Client: A lone tyrosine sits in a loop beside the strands of my site, on a serine/threonine protein kinase from Thermogladius.

The target sequence is: MKNLVESLKEVHFQVKIIELGGLRLVVKEYGREPGVLKWAFIKASTLPFQMYPFEMSPFNRLAREVKAFKSLRGFMTPRVILVDYRNILLVREFVNGSNDPQILDQRVGELGLALSVVHNQGFSLGDSKVDNIVFNPETEKWFIIDGEQVVESATPQTMIWDLLLFLSSYLLLTIERSPRKLLDFRRRMLLFLNSYLENISVRKDLSNAVRTSQVKLISSLMLPYPYSRVFLETIRASSS

The starting minibinder is: DDDKKKRRRFIPIDFDLEELLKRADKALKKLEKDDKDGKKDKKHKDDRDILKKLKKALEDVLEDGGDDDYDDFDFDFKRR

In silico complex, binder last:
Amino acid sequence: MKNLVESLKEVHFQVKIIELGGLRLVVKEYGREPGVLKWAFIKASTLPFQMYPFEMSPFNRLAREVKAFKSLRGFMTPRVILVDYRNILLVREFVNGSNDPQILDQRVGELGLALSVVHNQGFSLGDSKVDNIVFNPETEKWFIIDGEQVVESATPQTMIWDLLLFLSSYLLLTIERSPRKLLDFRRRMLLFLNSYLENISVRKDLSNAVRTSQVKLISSLMLPYPYSRVFLETIRASSS
Amino acid sequence: DDDKKKRRRFIPIDFDLEELLKRADKALKKLEKDDKDGKKDKKHKDDRDILKKLKKALEDVLEDGGDDDYDDFDFDFKRR
């Protein structure tokens, strides 16, 4: 237990910001053991629901992130400077940005659209939580800054997983940082979902997927009532 | 396949790797000087470790003329 807690703290430190004479870079080391333990736990705990093919291997996580930063559309991604497959290390640009709740509240429809572009491309994020999405106020563009769980073989299940994790993390952020705005969360959730559903190419497949008992169960676990009901009903009704 | 993994590095064309190596080396030498002057802590040690790894990676790329062809490590599952 004590070693696991320290390992989880070091997972937070697998990313290092360095400054080299005014140049700010991010160095990421995928081989640090806390990162492996984090993703092993997530993979094991989500396996019964078969929603997402999480990867725990350092080499494969590096490979996924490199592919994501090269190919992902819908979001901006950091420029990659160096990839070292021998040391399982990536150097990328530092992205100056924010995921401030006020910015999220004002622009959440943009994120729904952006995620629909990702899914229409056949990609899925996996780690679609708000912590990994930053807004750069100078360019007015949204960035994905962590791509180590991105897959190229999206299914209705992985798409639904991305939606649920984003909304769940957004709800938690609202509760923690702006609890008075919880009264308006249902409306903001619908802004996100309607923007996504308006542009998504597989609306019928998603409507069918939310009818399954597995998706109903994971939705209820990740979103408290009434939000899980709103989520399921909105997606189901979109193909009519 | 060790040799293939050793050669698989991706480097964007927009960066001067030799200048980056010079900056990394200068930063590392400053940290080594601070060590001798007794100015170090946990952050100082971590910074030194990562700078050594960065310097080593840059030296390997520049000296070996390593093939940083990104496509050689592309795991495109759609092409199956």
């Amino acid at each position: 237990m004590k070693n696991l807690v320290e390992s989880l703290k070091e997972v937070h430190f697998q990313v290092k910001i360095i400054e080299l004479g005014g140049l700010r870079l991010v160095v990421k080391e995928y081989g640090r053991e806390p990162g492996v333990l984090k993703w092993a736990f997530i993979k094991a705990s989500t396996l019964p629901f078969q929603m997402y093919p999480f990867e725990m291997s350092p080499f494969n996580r590096l490979a996924r992130e490199v592919k994501a930063f090269k190919s992902l559309r819908g979001f901006m991604t950091p420029r990659v400077i160096l990839v070292d497959y021998r040391n399982i290390l990536l150097v990328r640009e530092f992205v100056n940005g924010s995921n401030d709740p006020q910015i999220l509240d004002q622009r959440v429809g943009e994120l729904g659209l952006a995620l629909s572009v990702v899914h229409n491309q056949g990609f899925s994020l996996g780690d679609s939580k708000v912590d990994n999405i930053v807004f750069n106020p100078e360019t007015e563009k949204w960035f994905i800054i962590d791509g180590e769980q991105v897959v190229e073989s999206a299914t209705p299940q992985t798409m639904i997983w991305d939606l649920l994790l984003f909304l769940s993390s957004y709800l938690l952020l609202t509760i923690e940082r702006s609890p008075r705005k919880l009264l308006d969360f249902r409306r903001r959730m619908l802004l996100f979902l309607n923007s996504y559903l308006e542009n998504i190419s597989v609306r019928k497949d998603l409507s069918n997927a939310v009818r399954t008992s597995q998706v109903k169960l994971i939705s209820s676990l990740m979103l408290p009532y009434p939000y899980s009901r709103v989520f399921l009903e909105t997606i189901r009704a979109s193909s009519s | 396949d060790d040799d293939k993994k050793k050669r698989r590095r991706f480097i964007p064309i927009d960066f001067d790797l030799e200048e980056l190596l010079k900056r990394a080396d200068k930063a590392l030498k400053k940290l080594e000087k601070d060590d001798k002057d007794g100015k170090k802590d946990k952050k100082h040690k971590d910074d030194r470790d990562i700078l050594k790894k960065l310097k080593k990676a840059l030296e390997d790329v520049l000296e070996d003329g390593g093939d940083d062809d990104y496509d050689d490590f592309d795991f495109d599952f759609k092409r199956r």

How does the binder meet that tyrosine, Y85?

Consultant: Binder F73 lies against it, while binder helices cover the neighboring strands. All structures and outcomes here are computed predictions, and real binding may differ.

Client: How would you classify binding with R9→E/K53→I/K56→L/Y70→F: increased, decreased or unchanged?

Consultant: Decreased, by prediction. In the starting design, binder R9 pairs with target D84, and binder K53 with target E29. Removing both positive charges plausibly hurts, but the mutant has no reliable pose to confirm that.

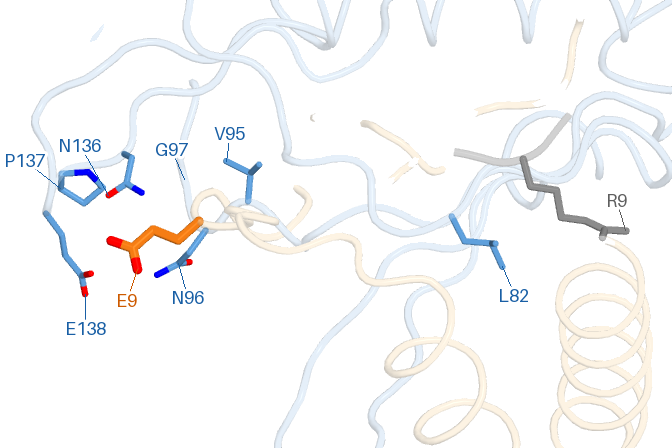
R9→E, overlaid on the earlier pose near target L82, N96 and E138, with the old side chain gray, the new one orange and target residues blue. Dashes in these pictures mark polar contacts in a single prediction; a bond that most other predictions lack is treated as absent in the text.

Client: Does R9→K/Y70→L weaken or strengthen the grip?

Consultant: Neither; the predicted grip is essentially unchanged. Lysine keeps the charge that faces target D84, and leucine could stand in for tyrosine against target V66 and K70, though the mutant's placement is uncertain.

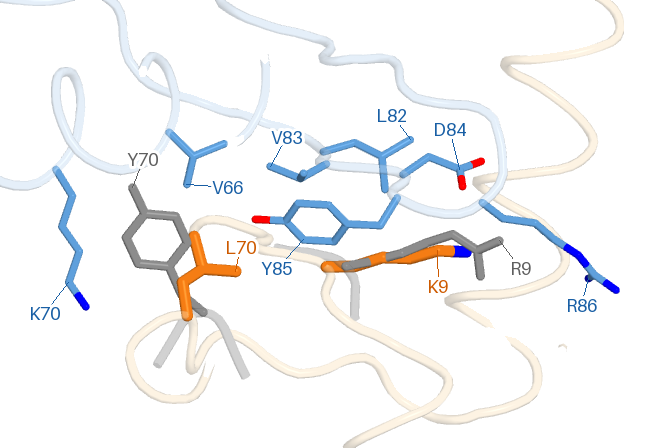
Y70→L and R9→K with target V66, K70, D84 and R86.

Client: Would F10→N/L54→F/D71→G compromise the hold?

Consultant: Unlikely; the modelled hold stays about the same. Binder F10 rests on target V80 and V83, while binder L54 and D71 only graze the surface. Without a dependable new pose, I cannot say why losing that ring is tolerated.

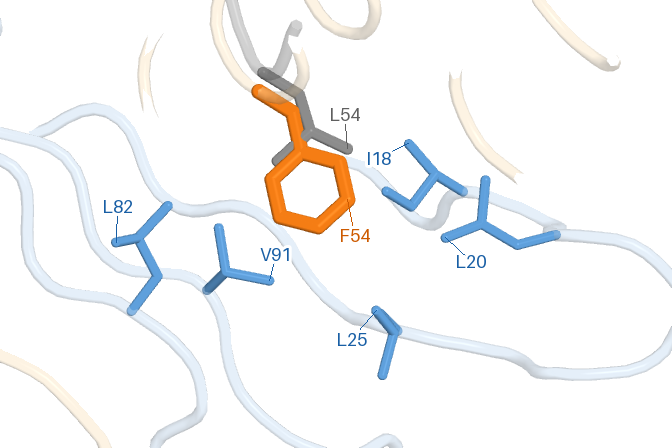
L54→F with target I18, L20, L25, L82 and V91.

Client: Which way does P12→E/F15→Y/A27→K/K43→D shift affinity?

Consultant: Upward, in the prediction, making this the running best. Binder D43 forms a salt bridge with target K16, where lysine offered a like charge. Binder E12 makes a backbone hydrogen bond with target I81, plausibly using the amide hydrogen that proline lacks. Binder Y15 keeps the ring's contacts with target L23 and I81 and adds R79, while binder K27 settles against target L20. Any of these could contribute.

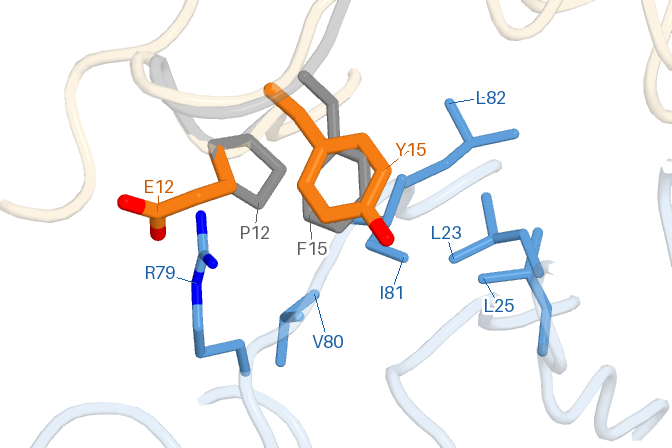
F15→Y and P12→E with target L23, R79, V80 and I81.

Client: Is A24→W/D60→W/Y70→W neutral for binding?

Consultant: No, it is predicted to be detrimental. Binder D60 can no longer form its salt bridge with target R86, and tryptophan may crowd target L20, which binder A24 just brushes. Both are inferences, since no clear pose emerges.

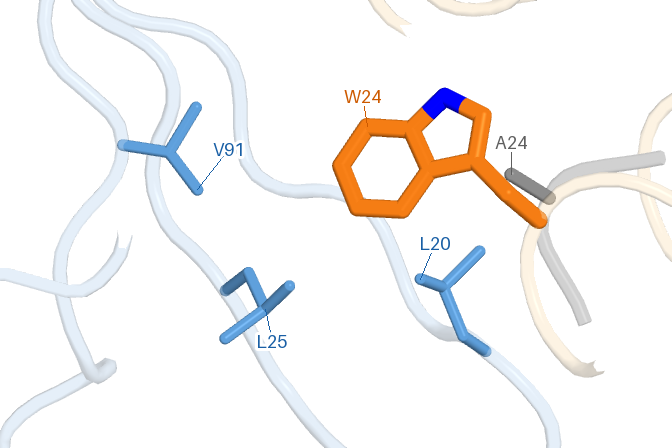
A24→W with target L20, L25 and V91.

Client: What consequence does L54→K/A57→L/F73→P/F77→E have?

Consultant: Predicted binding becomes much weaker. Binder L54 sits just above target L20, L82 and V91, a greasy patch where lysine's charge could be costly. Leucine may also be too large where binder A57 meets target L82, and binder F73's ring leaves target Y85. The mutant cannot be placed confidently, so the cause stays open.

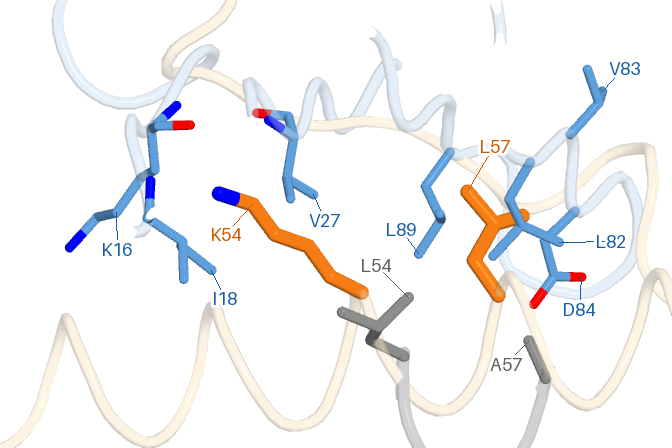
L54→K and A57→L, overlaid on the earlier pose near target I18, V27, L82 and L89.

Client: Is binding increased, decreased or unchanged by I11→F/L54→I/D76→V?

Consultant: Increased, as modelled, and this becomes the running best. Binder I54 nestles against target V27 and V91, so its branched shape may fit better than leucine's. Binder V76 gains contact with target V80, whereas binder F11 loses isoleucine's contact with target L82. The pose also shifts, bringing binder D72 to target Y85 and parting binder R9 from target D84, so no single replacement earns the credit.

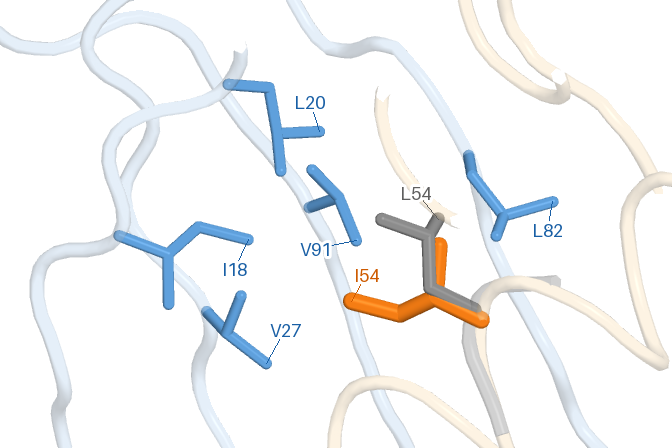
L54→I with target I18, L20, V27, L82 and V91.

Client: Can you tell me whether D72→M/F75→L strengthens or weakens the grip?

Consultant: The computed grip hardly changes, so the running best stays. Binder position 72 gives up its backbone bond with target Y85, and binder position 75 leaves target L82. In the shifted pose, binder F10 takes over the bond to target Y85, which may compensate.

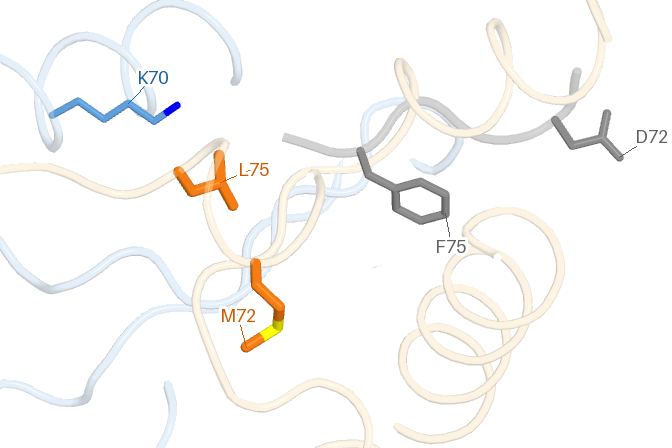
D72→M and F75→L near target K70, with the old binder overlaid on the new pose.

Client: Is R23→Y/I50→V/K53→E likely to compromise the hold?

Consultant: Yes, severely, according to the prediction. Binder K53 pairs with target E29, so glutamate would turn attraction into repulsion. Valine shortens binder I50, which lies on target K16, V27 and E29, and binder R23's hydrogen bonds to the target backbone at L20 and G21 are at risk. I suspect the charge reversal, but have no trustworthy pose.

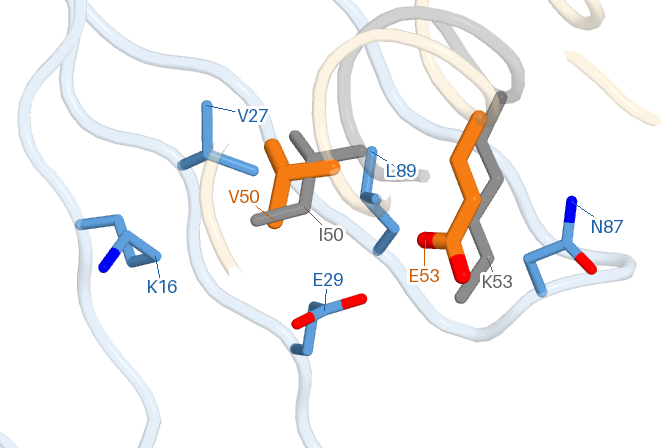
I50→V and K53→E with target K16, V27, E29 and L89.

Client: In which direction does R7→E move affinity?

Consultant: Neither direction, by prediction. Neither side chain keeps steady contact with the target, which probably explains why this reversal matters little, even though the pose shifts and binder D72 lets go of target Y85 and R86.

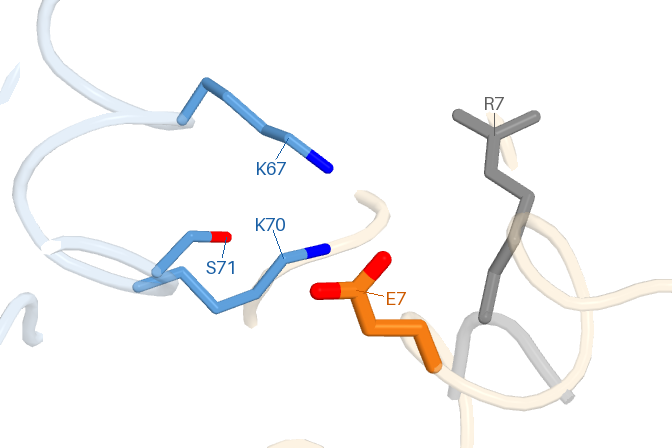
R7→E near target K67, K70 and S71, with the old binder overlaid on the new pose.

Client: Is F10→Y/K27→R/A57→P/D72→G a neutral change?

Consultant: Yes, it is expected to be neutral and is not carried forward. The binder shifts, and its Y10 replaces D72 in the backbone bond with target Y85. Binder R27 rests on target L20 as lysine does, while binder P57 makes looser contact with target L82 than alanine. Binder E12 gains a salt bridge with target K70, but binder D46 loses one with target R32, so the trades may cancel.

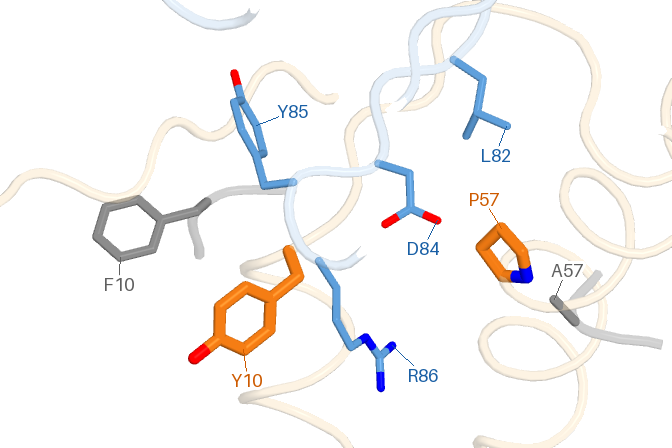
F10→Y and A57→P near target L82, D84, Y85 and R86, with the old binder overlaid on the new pose.

Client: What does D49→R do to binding?

Consultant: Predicted binding becomes stronger, giving a new running best. The aspartate has no steady partner, whereas arginine reaches target E29 to form a salt bridge, apparently outweighing the like charge of nearby target R32. The pose shifts too, with binder F10 bonding to the backbone of target Y85. Here the gain belongs to a single replacement.

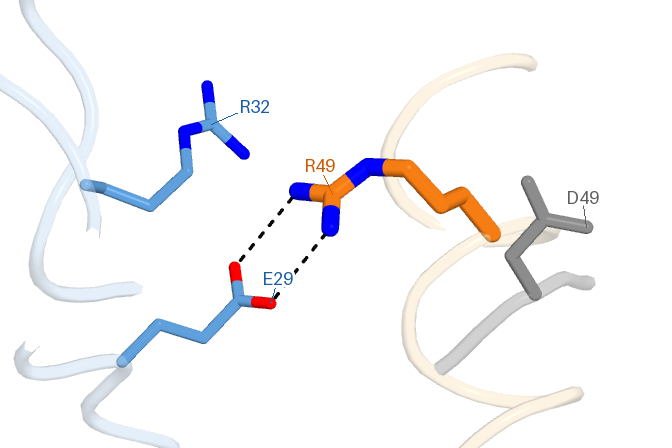
D49→R with target E29 and R32.

Client: How would you classify the effect of K22→R/R23→L/D47→T/F73→P?

Consultant: Binding is predicted to increase, and all four are carried forward. Binder L23 keeps arginine's packing on target L20 and L23 but drops its hydrogen bonds. Binder T47 gives up a salt bridge with target K16 and only skims target K16 and I18. Binder positions 22 and 73 have no steady contact before or after. Leucine may suit its nonpolar neighbors, but the contacts do not really explain the gain.

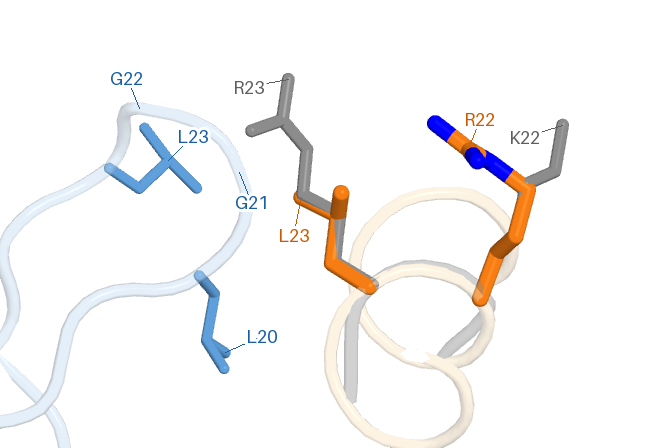
R23→L and K22→R with target L20, G21, G22 and L23.

Client: Does E12→L/D14→E/Y15→R/D46→L tighten or loosen the grip?

Consultant: It loosens the modelled grip. By now, binder E12 pairs with target K70 and hydrogen bonds to target V83 and Y85; in the shifted pose, leucine only leans on target I81. Binder position 14 loses its bonds to target R79 and I81, and binder position 15 leaves target L23 and I81. Binder L46 also forfeits salt bridges with target K16 and R32. The cost is probably shared.

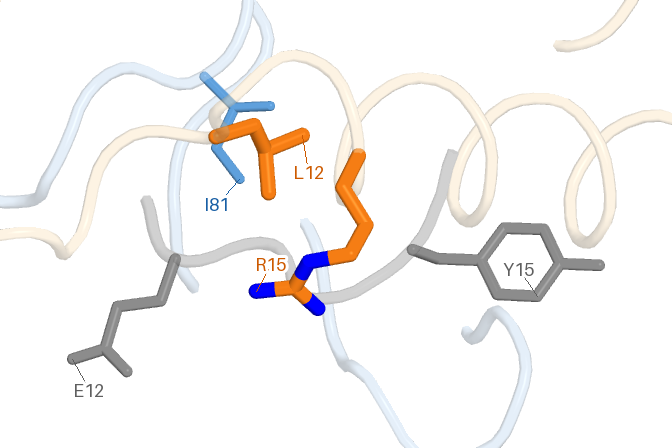
E12→L and Y15→R near target I81, with the old binder overlaid on the new pose.

Client: Would F11→I/F77→K compromise the hold?

Consultant: Unlikely; the hold is expected to tighten, and both are kept. Binder I11, the original residue, stays on target D84 but loses the ring's contact with target R86. Binder position 77 has no steady partner either way. Elsewhere, binder L51 meets target I18 and binder I54 replaces L58 on target L82, so the benefit may be indirect.

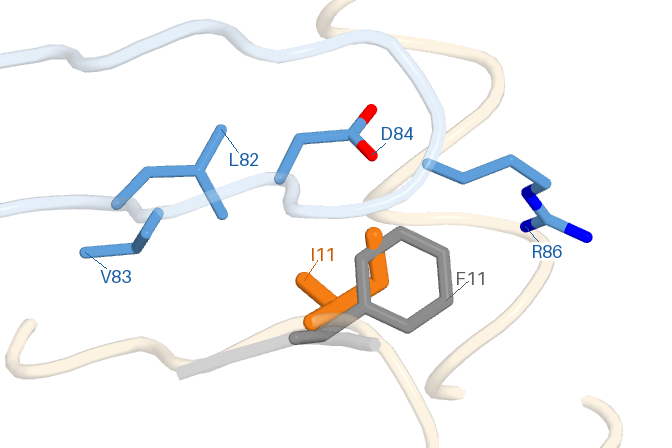
F11→I with target L82, V83, D84 and R86.

Client: Which design is best overall?

Consultant: That last mutant, which is predicted to bind far better than the start and has a confidently modelled interface.

Its sequence is: DDDKKKRRRFIEIDYDLEELLRLADKKLKKLEKDDKDGKKDKDHKDTRRILKKIKKALEDVLEDGGDDDYDDPDFVKKRR

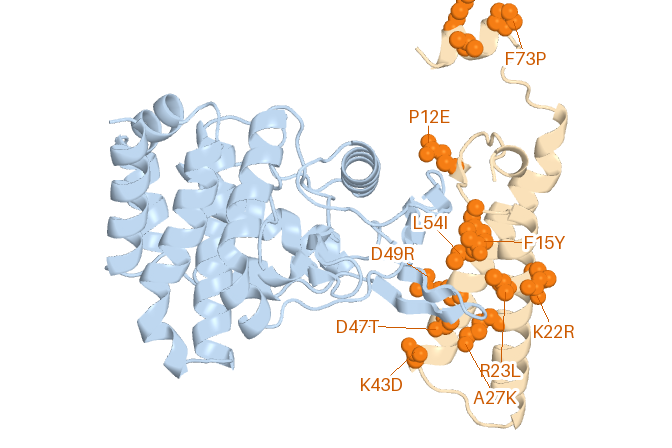
The final complex, with the target pale blue, the binder pale orange and side chains that differ from the start as orange spheres.

Client: So what does this target want from a binder?

Consultant: The predictions favor nonpolar packing on its strands, bordered by matched charges. Binder I50, L51 and I54 supply aliphatic side chains for target I18, V27, L82 and V91. Binder L23 and K27 cover target L20, and binder Y15 lays a ring on target L23 and I81.

Alongside, binder F10, E12 and D14 make backbone hydrogen bonds with target Y85, V83 and I81, respectively, which argues against proline at binder position 12.

The favored charges are acids at binder positions 43 and 46 for target K16 and R32, at 12 for target K70, and at 60 for target R86. Bases at binder positions 49 and 53 suit target E29.

The predictions discourage a charge at binder position 54, losing the base at 53, stripping the acids at 12, 46 or 60, and perhaps adding bulk at 24. Those warnings all come from combined replacements, so they are less certain than the preference for arginine over aspartate at binder position 49.